The target is an Hpt domain-containing protein from Novosphingobium.

Target sequence: MAYLGEAIDAHLVRALGDDPELRRELRRAFLDSALAALDLMQRARCDANWRQAAERLKGLAATFHGDELITLADEAIAGVPGDPAIVRRIRRLLDEIDPAA

Starting nanobody, numbered sequentially rather than by an antibody scheme: QVQLVESGGGSVQAGGSLRLSCAASGQTSSIRIIGWFRQAPGKEREGVAALLIMIDFPYYADSVKGRFTVSLDNAKNTVYLQMNSLKPEDTALYYCAAQLEGITYPTDENDYDYWGQGTQVTVSA

The predicted pose of the binder on its target:
Amino acid sequence: MAYLGEAIDAHLVRALGDDPELRRELRRAFLDSALAALDLMQRARCDANWRQAAERLKGLAATFHGDELITLADEAIAGVPGDPAIVRRIRRLLDEIDPAA
Amino acid sequence: QVQLVESGGGSVQAGGSLRLSCAASGQTSSIRIIGWFRQAPGKEREGVAALLIMIDFPYYADSVKGRFTVSLDNAKNTVYLQMNSLKPEDTALYYCAAQLEGITYPTDENDYDYWGQGTQVTVSA
């Protein structure tokens, strides 16, 4: 199974061609947005806010073809709101992405 | 199913400004990219700007960088194209378009599934 960063990079190469600067900008924008959505999940005060943040994370993952992140976001949507285990798994996955590469 | 309606076109003198609106309705939560395209008489339609909705990331063709700005008003499901320092060569029928898939090249019209009717922009010398 490819790592999340590799899957996203492969999609970005396919979609945008050989433009390394644009790929770096989009990777950084993806990572920043995904971490913000994860923070909203972690700080959610009700089930609806948890689900909204997890759905946003799923949309980000789908947009960038990050299949492993889609799977984890679906687990968060279907699982217990506030579950710290799924938050840790998602954070570990996002930590694989080097924003400077 | 998405519907797009452009508005805000008109006539201005060179150096002037216009703001175009693209109001979306229907399954708007599925929209991934809103693109702005233009077609001048006798020319092929070309992409000028796009907004990747989920990350609020704008993209601009070189011919409009620094002059055009794209932005989103989520409350109104509307994307704006602010056009400043307009030139006669900006005269065209302007379209907004929506793509519901993942990231594709933002100015490739073949990747957009839904289109508005267009709004005319005329810039006189």
């Amino acid at each position: 199974m490819a790592y999340l960063g590799e899957a996203i990079d492969a999609h970005l190469v396919r979609a945008l061609g050989d433009d390394p600067e644009l790929r770096r900008e989009l990777r950084r924008a993806f990572l920043d947005s995904a971490l913000a959505a994860l923070d909203l999940m972690q700080r959610a005060r009700c089930d609806a806010n948890w689900r909204q943040a997890a759905e946003r994370l799923k949309g980000l993952a789908a947009t960038f073809h990050g299949d492993e992140l889609i799977t984890l976001a679906d687990e968060a949507i279907a699982g217990v709101p506030g579950d710290p285990a799924i938050v840790r798994r998602i954070r570990r996955l996002l930590d694989e992405i080097d924003p400077a590469a | 199913q998405v519907q797009l309606v452009e508005s805000g076109g008109g006539s201005v003198q060179a150096g002037g400004s216009l703001r175009l609106s693209c109001a979306a309705s229907g399954q708007t939560s599925s929209i991934r990219i809103i693109g702005w395209f233009r077609q001048a008489p006798g020319k092929e339609r070309e992409g000028v700007a796009a907004l990747l909705i989920m990350i609020d990331f704008p993209y601009y063709a070189d011919s409009v960088k620094g002059r055009f700005t794209v932005s989103l008003d989520n409350a109104k499901n509307t994307v704006y194209l602010q056009m400043n320092s307009l030139k006669p060569e900006d005269t065209a029928l302007y379209y907004c378009a929506a793509q519901l898939e993942g990231i594709t090249y933002p100015t490739d019209e073949n990747d957009y599934d839904y289109w508005g009717q267009g709004t005319q922009v005329t810039v006189s010398a």

All structures and binding effects here are computational predictions, and none was measured.

## Step 1: Positions 54 and 57

What happens when the binder's CDR2 loop takes two charges, M54→E and F57→R?

Result: Predicted binding is weaker. In the parent sequence, M54 rests against target R56, G59 and L60, with a backbone hydrogen bond to R56, while F57 covers target L22, E25 and L26. The variant has no reliable pose. Charges probably suit these leucine-lined patches poorly despite the opposite charges nearby, though neither mutation can be blamed alone.

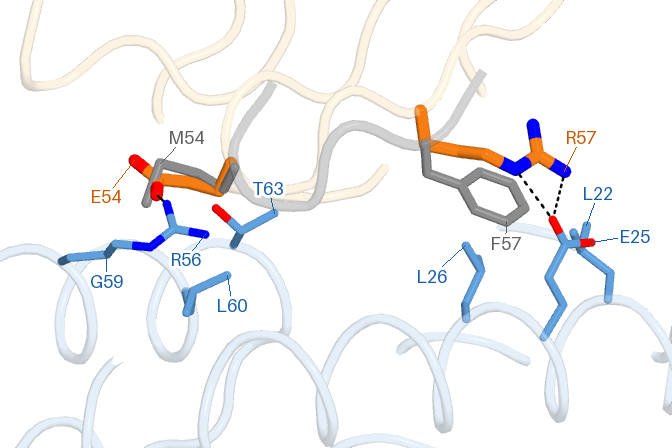
M54→E and F57→R near target L22, E25, L26, R56 and L60, with old side chains gray, new ones orange and target residues blue. These views use one predicted model apiece and draw its polar contacts as dashes; the discussion ignores those that don't recur across predictions.

## Step 2: Position 104

What does T104→V do in the binder's CDR3?

Result: Predicted binding hardly changes. T104 only grazes target A15 and L16. Valine swaps its hydroxyl for a methyl group, and a backbone hydrogen bond to target H11 appears without evident benefit. The parent sequence stays.

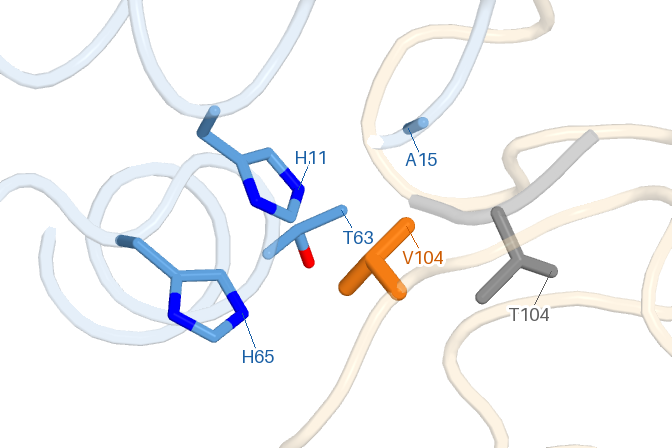
T104→V beside target H11, A15, T63 and H65.

## Step 3: Position 105

How does the neighboring mutation Y105→L fare?

Result: There is no clear predicted gain or loss. Y105 leans on target L16. Leucine keeps that contact and adds packing and a backbone-to-backbone hydrogen bond with target A15. The aromatic ring seems dispensable, but the mutation is not adopted.

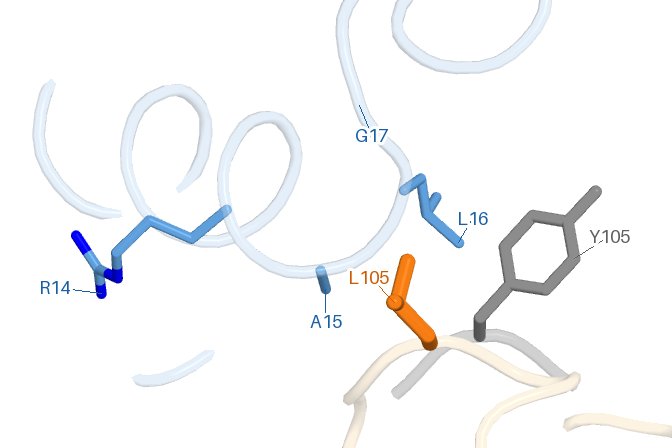
Y105→L with target R14, A15, L16 and G17.

## Step 4: Positions 54 and 55

What follows from the polar pair M54→N and I55→D?

Result: The predicted loss is large. M54 normally lies along target R56, G59 and L60, and I55 sits against target A29 and F64. The variant cannot be placed with confidence. Burying an amide and a carboxylate on this largely nonpolar surface would cost them their contacts with water, a likely reason the pair is rejected.

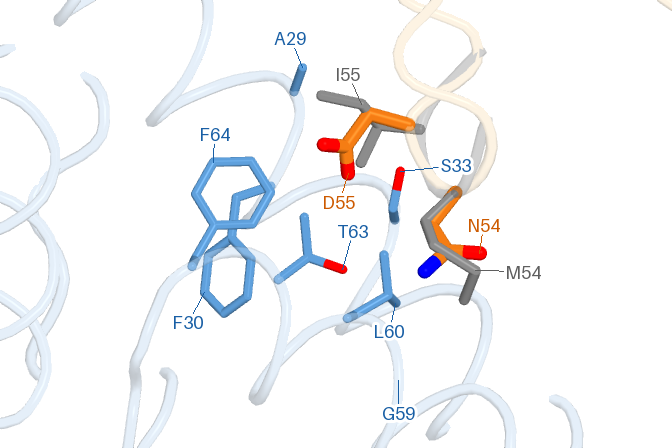
M54→N and I55→D, laid onto the earlier design's pose, near target A29, G59, L60 and F64.

## Step 5: Position 57

How does the binder respond to F57→I?

Result: It is predicted to bind more weakly. The phenyl ring spans target L22, E25 and L26, whereas isoleucine yields no dependable pose. Both residues are hydrophobic, so the ring's size and flat shape probably matter. F57 stays.

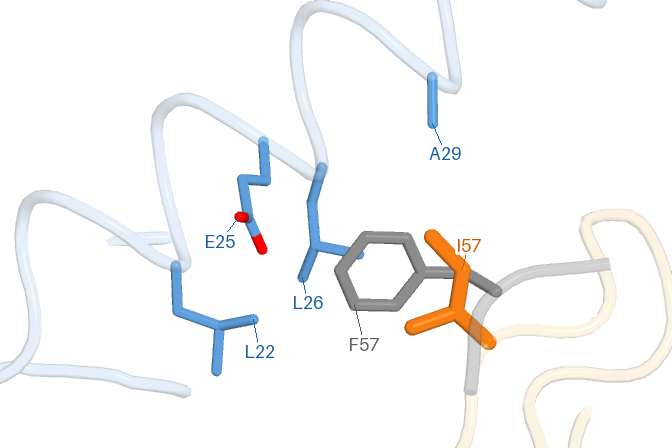
F57→I facing target L22, E25, L26 and A29.

## Step 6: Position 102

What is the effect of G102→D in CDR3?

Result: Predicted binding is about the same. G102 just brushes target A62, T63 and H65, while aspartate packs against H65 and hydrogen-bonds to it. However, binder M54 stops packing on target R56, and binder I103 loses its backbone hydrogen bond with target T63. These changes may cancel out, and glycine is retained.

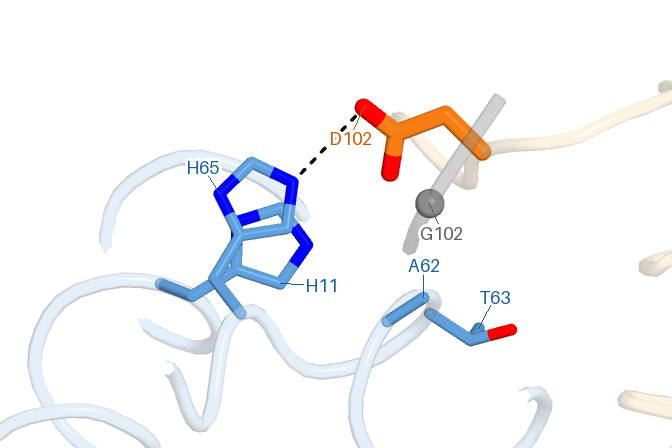
G102→D near target H11, A62, T63 and H65.

## Step 7: Position 55

What does I55→S do on its own?

Result: Predicted binding is much weaker. Isoleucine supplies a branched hydrocarbon surface to target A29 and F64, and with small, polar serine no trustworthy pose emerges. This single mutation suggests that nonpolar packing here is central to the interface, so I55 remains.

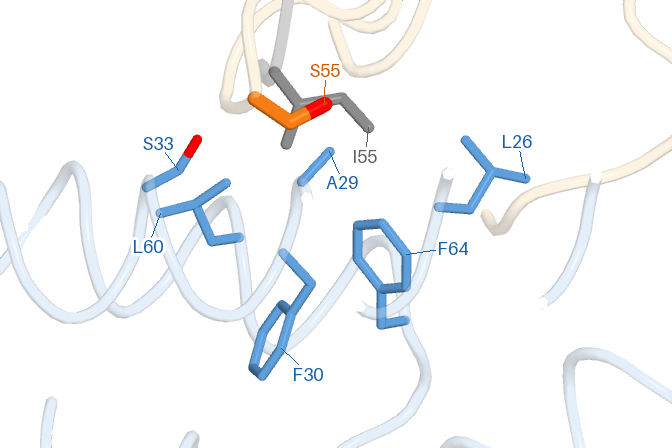
I55→S among target L26, A29, F30, S33, L60 and F64.

## Step 8: Positions 57 and 105

How do F57→L and Y105→A fare together?

Result: They bring a large predicted loss and are discarded. F57 had covered target L22, E25 and L26, and Y105 had met target L16. Without the two rings, the pose is uncertain. Shrinking both at once probably removes too much nonpolar surface, but their shares cannot be separated here.

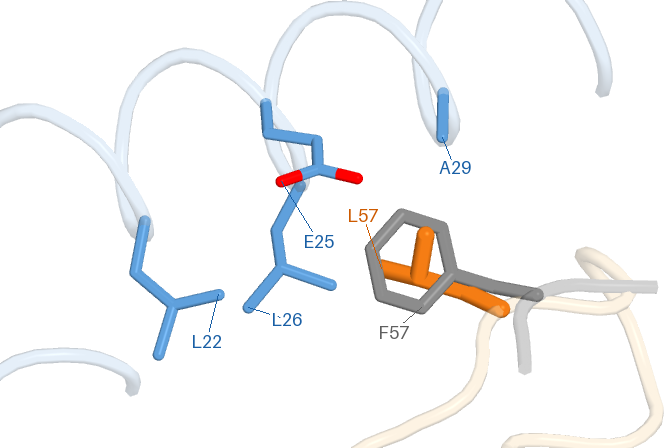
F57→L, one of the two mutations, beside target L22, E25, L26 and A29.

## Step 9: Position 106

What comes of P106→L in CDR3?

Result: Predicted binding is stronger. Proline scarcely reaches target L16, whereas leucine packs against it. Binder Y59 also gains L16 while Y105 lets go of it, and binder L52 meets target L26. The backbone hydrogen bond from binder I103 to target H11 gives way to one with H65. A longer nonpolar side chain and a freer backbone may both help. L106 joins the parent sequence.

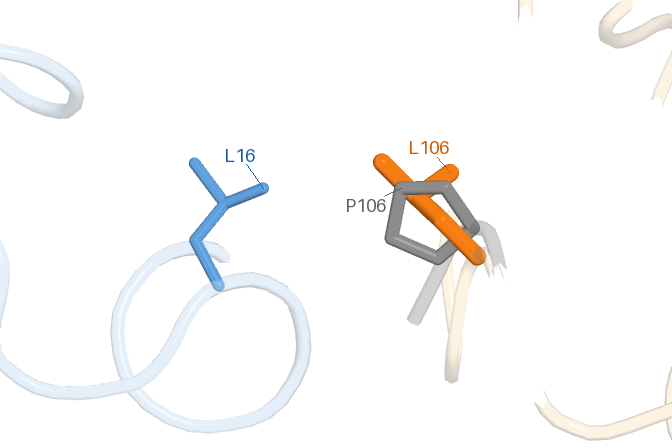
P106→L at target L16, with the old binder laid onto the new pose.

## Step 10: Position 32

What does R32→S do in the binder's CDR1?

Result: The mutation gives a predicted loss. Arginine touches target G59 and T63 only lightly, and serine makes no consistent contact. New contacts from binder I103 to target H11 and from Y105 to target A15 do not compensate. A long side chain may contribute more here than its light touch suggests, and R32 stays.

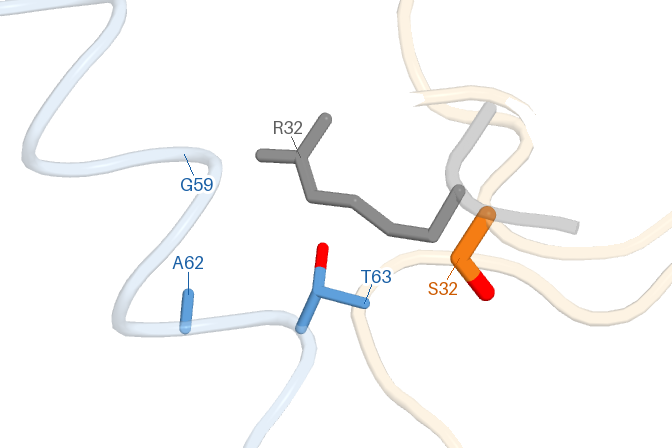
R32→S near target G59, A62 and T63.

## Step 11: Position 54

How does the hydrophobic swap M54→F turn out?

Result: Predicted binding weakens, so methionine is kept. Phenylalanine preserves the packing on target R56, G59 and L60 and the backbone hydrogen bond to R56. Binder I55 even gains target L60, and Y105 gains target A15. The contacts do not explain the loss, though a flexible methionine may follow this helix surface better than a rigid ring.

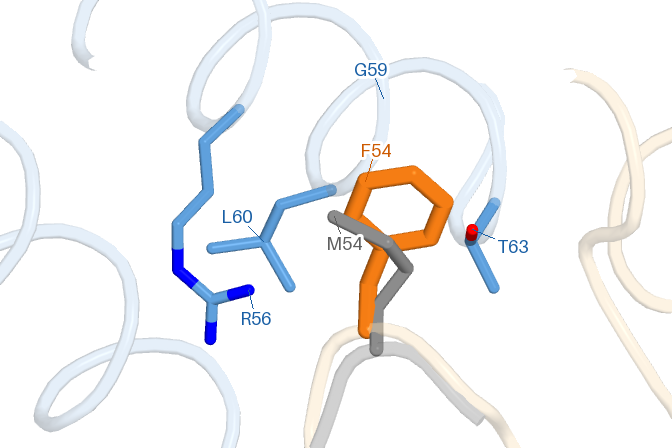
M54→F against target R56, G59, L60 and T63.

## Step 12: Position 103

What happens with I103→Y?

Result: A predicted loss follows. Isoleucine packs against target A15, T63 and F64, and backbone hydrogen bonds tie it to T63 and H65. Tyrosine gives up all of these and rests on target H11 instead. The larger ring probably cannot fit the same space, pulling the backbone away from its partners. I103 is retained.

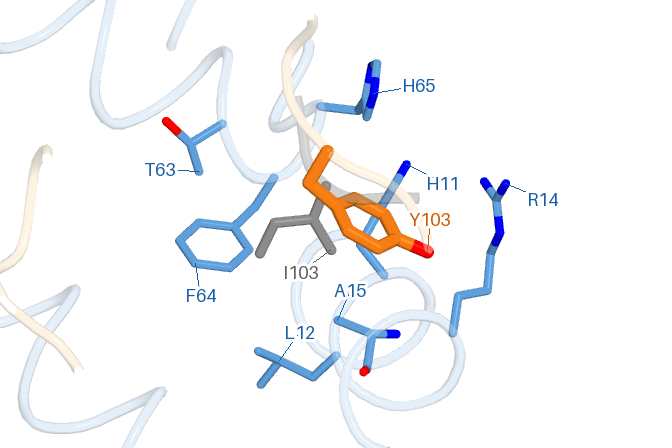
I103→Y with target H11, A15, T63, F64 and H65.

## Step 13: Position 105

What is the effect of Y105→S in the parent sequence that carries L106?

Result: This is a predicted gain, and S105 is carried forward. Tyrosine now lies against target R14, while serine merely grazes target A15. Binder R32 gains packing on target T63, but L52 loses target L26 and Y59 loses target L16. These contacts offer no clear explanation. With L106 covering L16, a bulky neighbor may be unnecessary.

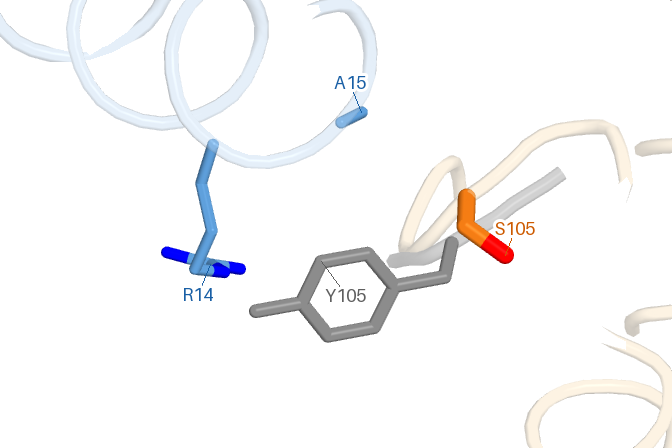
Y105→S beside target R14 and A15.

## Step 14: Position 104

What does removing a side chain with T104→G do?

Result: Predicted binding stays level. Threonine skims target R14, A15 and H65, and glycine skims only the first two. Binder L52 picks up target L26, while F57 reaches target A29 and I103 reaches target A15, with no net benefit. The parent sequence is unchanged.

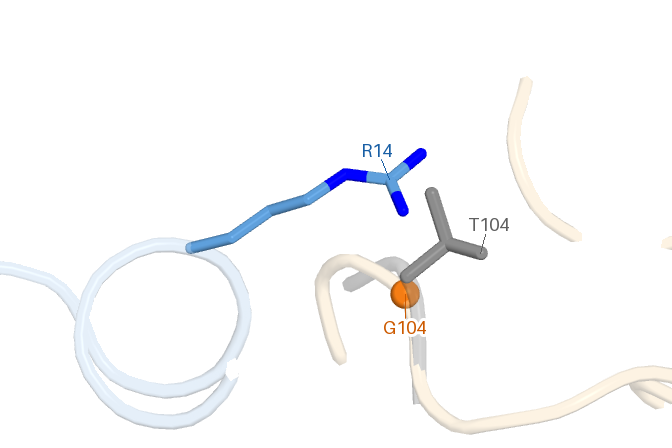
T104→G near target R14.

## Step 15: Position 32

How does R32→K compare with the parent sequence?

Result: The two are about equal in predicted binding. Lysine packs on target T63 just as arginine does. Both are long and positively charged, so unlike serine, either seems able to do the job. The mutation is not adopted at this step.

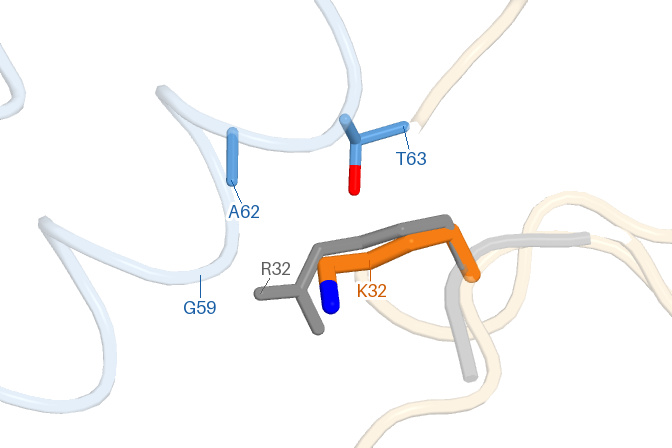
R32→K near target G59, A62 and T63.

## Step 16: Positions 32 and 55

What happens when R32→K is combined with I55→V?

Result: Predicted binding is stronger, and both mutations enter the parent sequence. K32 keeps the contact with target T63, and V55 keeps those with target A29 and F64. Since R32→K alone is neutral, the gain points to valine, by itself or together with lysine. The unchanged contacts give no reason, but valine may fit more comfortably while keeping the nonpolar character that serine lacks.

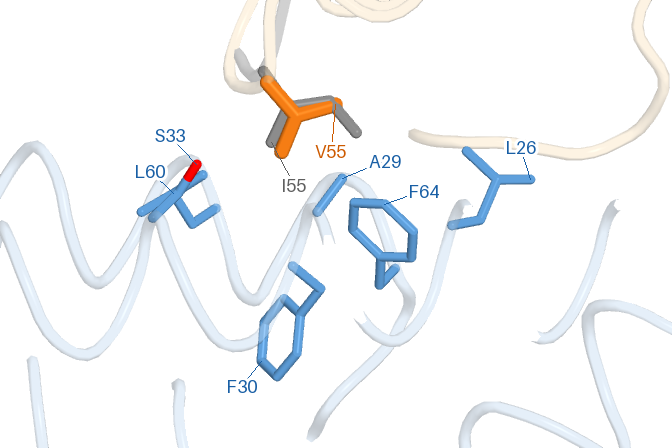
I55→V, one of the two mutations, among target L26, A29, F30, S33, L60 and F64.

## Step 17: Position 57

What does F57→L do as a single mutation?

Result: It weakens predicted binding. Leucine still meets target E25 and L26 but no longer reaches L22. Together with the isoleucine outcome, this suggests that the patch needs the breadth of the phenyl ring, and F57 is kept.

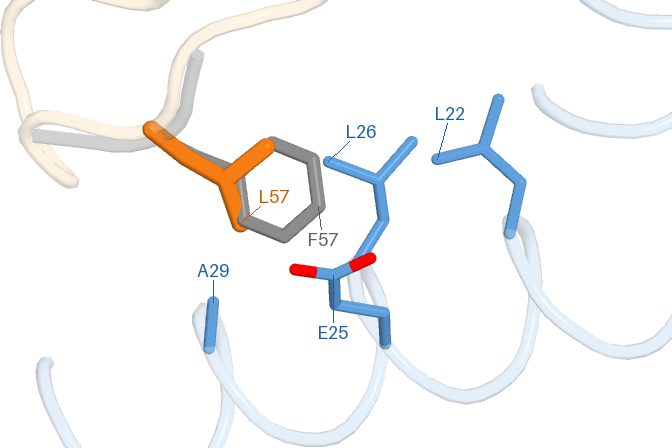
F57→L facing target L22, E25, L26 and A29.

## Step 18: Position 104

How does T104→G fare with K32 and V55 in place?

Result: This time there is a predicted gain, and G104 is adopted. Threonine barely meets target A15, and glycine only brushes R14 and A15. Binder L52 gains target L26, while L106 shifts from target L16 to A15. Glycine may let the loop settle differently. Its neutral outcome in step 14 suggests that the benefit depends on the surrounding sequence.

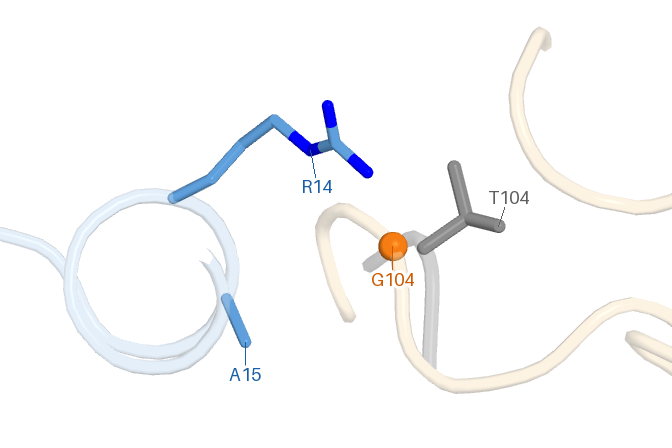
T104→G beside target R14 and A15.

## The resulting design

The best design carries R32→K, I55→V, T104→G, Y105→S and P106→L. Its predicted binding is much stronger than that of the starting nanobody, and its interface is modelled with confidence.

Final sequence: QVQLVESGGGSVQAGGSLRLSCAASGQTSSIKIIGWFRQAPGKEREGVAALLIMVDFPYYADSVKGRFTVSLDNAKNTVYLQMNSLKPEDTALYYCAAQLEGIGSLTDENDYDYWGQGTQVTVSA

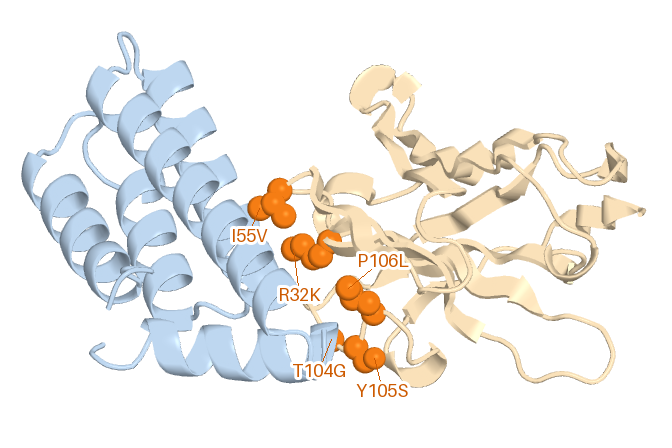
The whole final complex, with the target pale blue, the binder pale orange and the side chains that differ from the start shown as orange spheres.

## What this target wants from a binder

The predictions favor a mostly hydrophobic CDR2 fitted to the target's helices. Flexible M54 lies along target R56, G59 and L60, compact V55 meets A29 and F64, and aromatic F57 spans L22, E25 and L26. Binder L52 and Y59 extend this surface over target L26, L16 and L22.

In CDR3, they favor isoleucine at 103, packed on target A15 with backbone hydrogen bonds to T63 and H65. Leucine at 106 supplies nonpolar packing around target A15 and L16, and in that setting small residues do well at 104 and 105. In CDR1, position 32 prefers a long lysine or arginine reaching target T63.

The predictions disfavor serine at 32 or 55, the charged and polar pairs tried in CDR2, leucine or isoleucine at 57, and the aromatic replacements at 54 and 103. Extra contacts or hydrogen bonds alone do not ensure a predicted gain, and side chains that match the size and shape of each patch appear to count for more.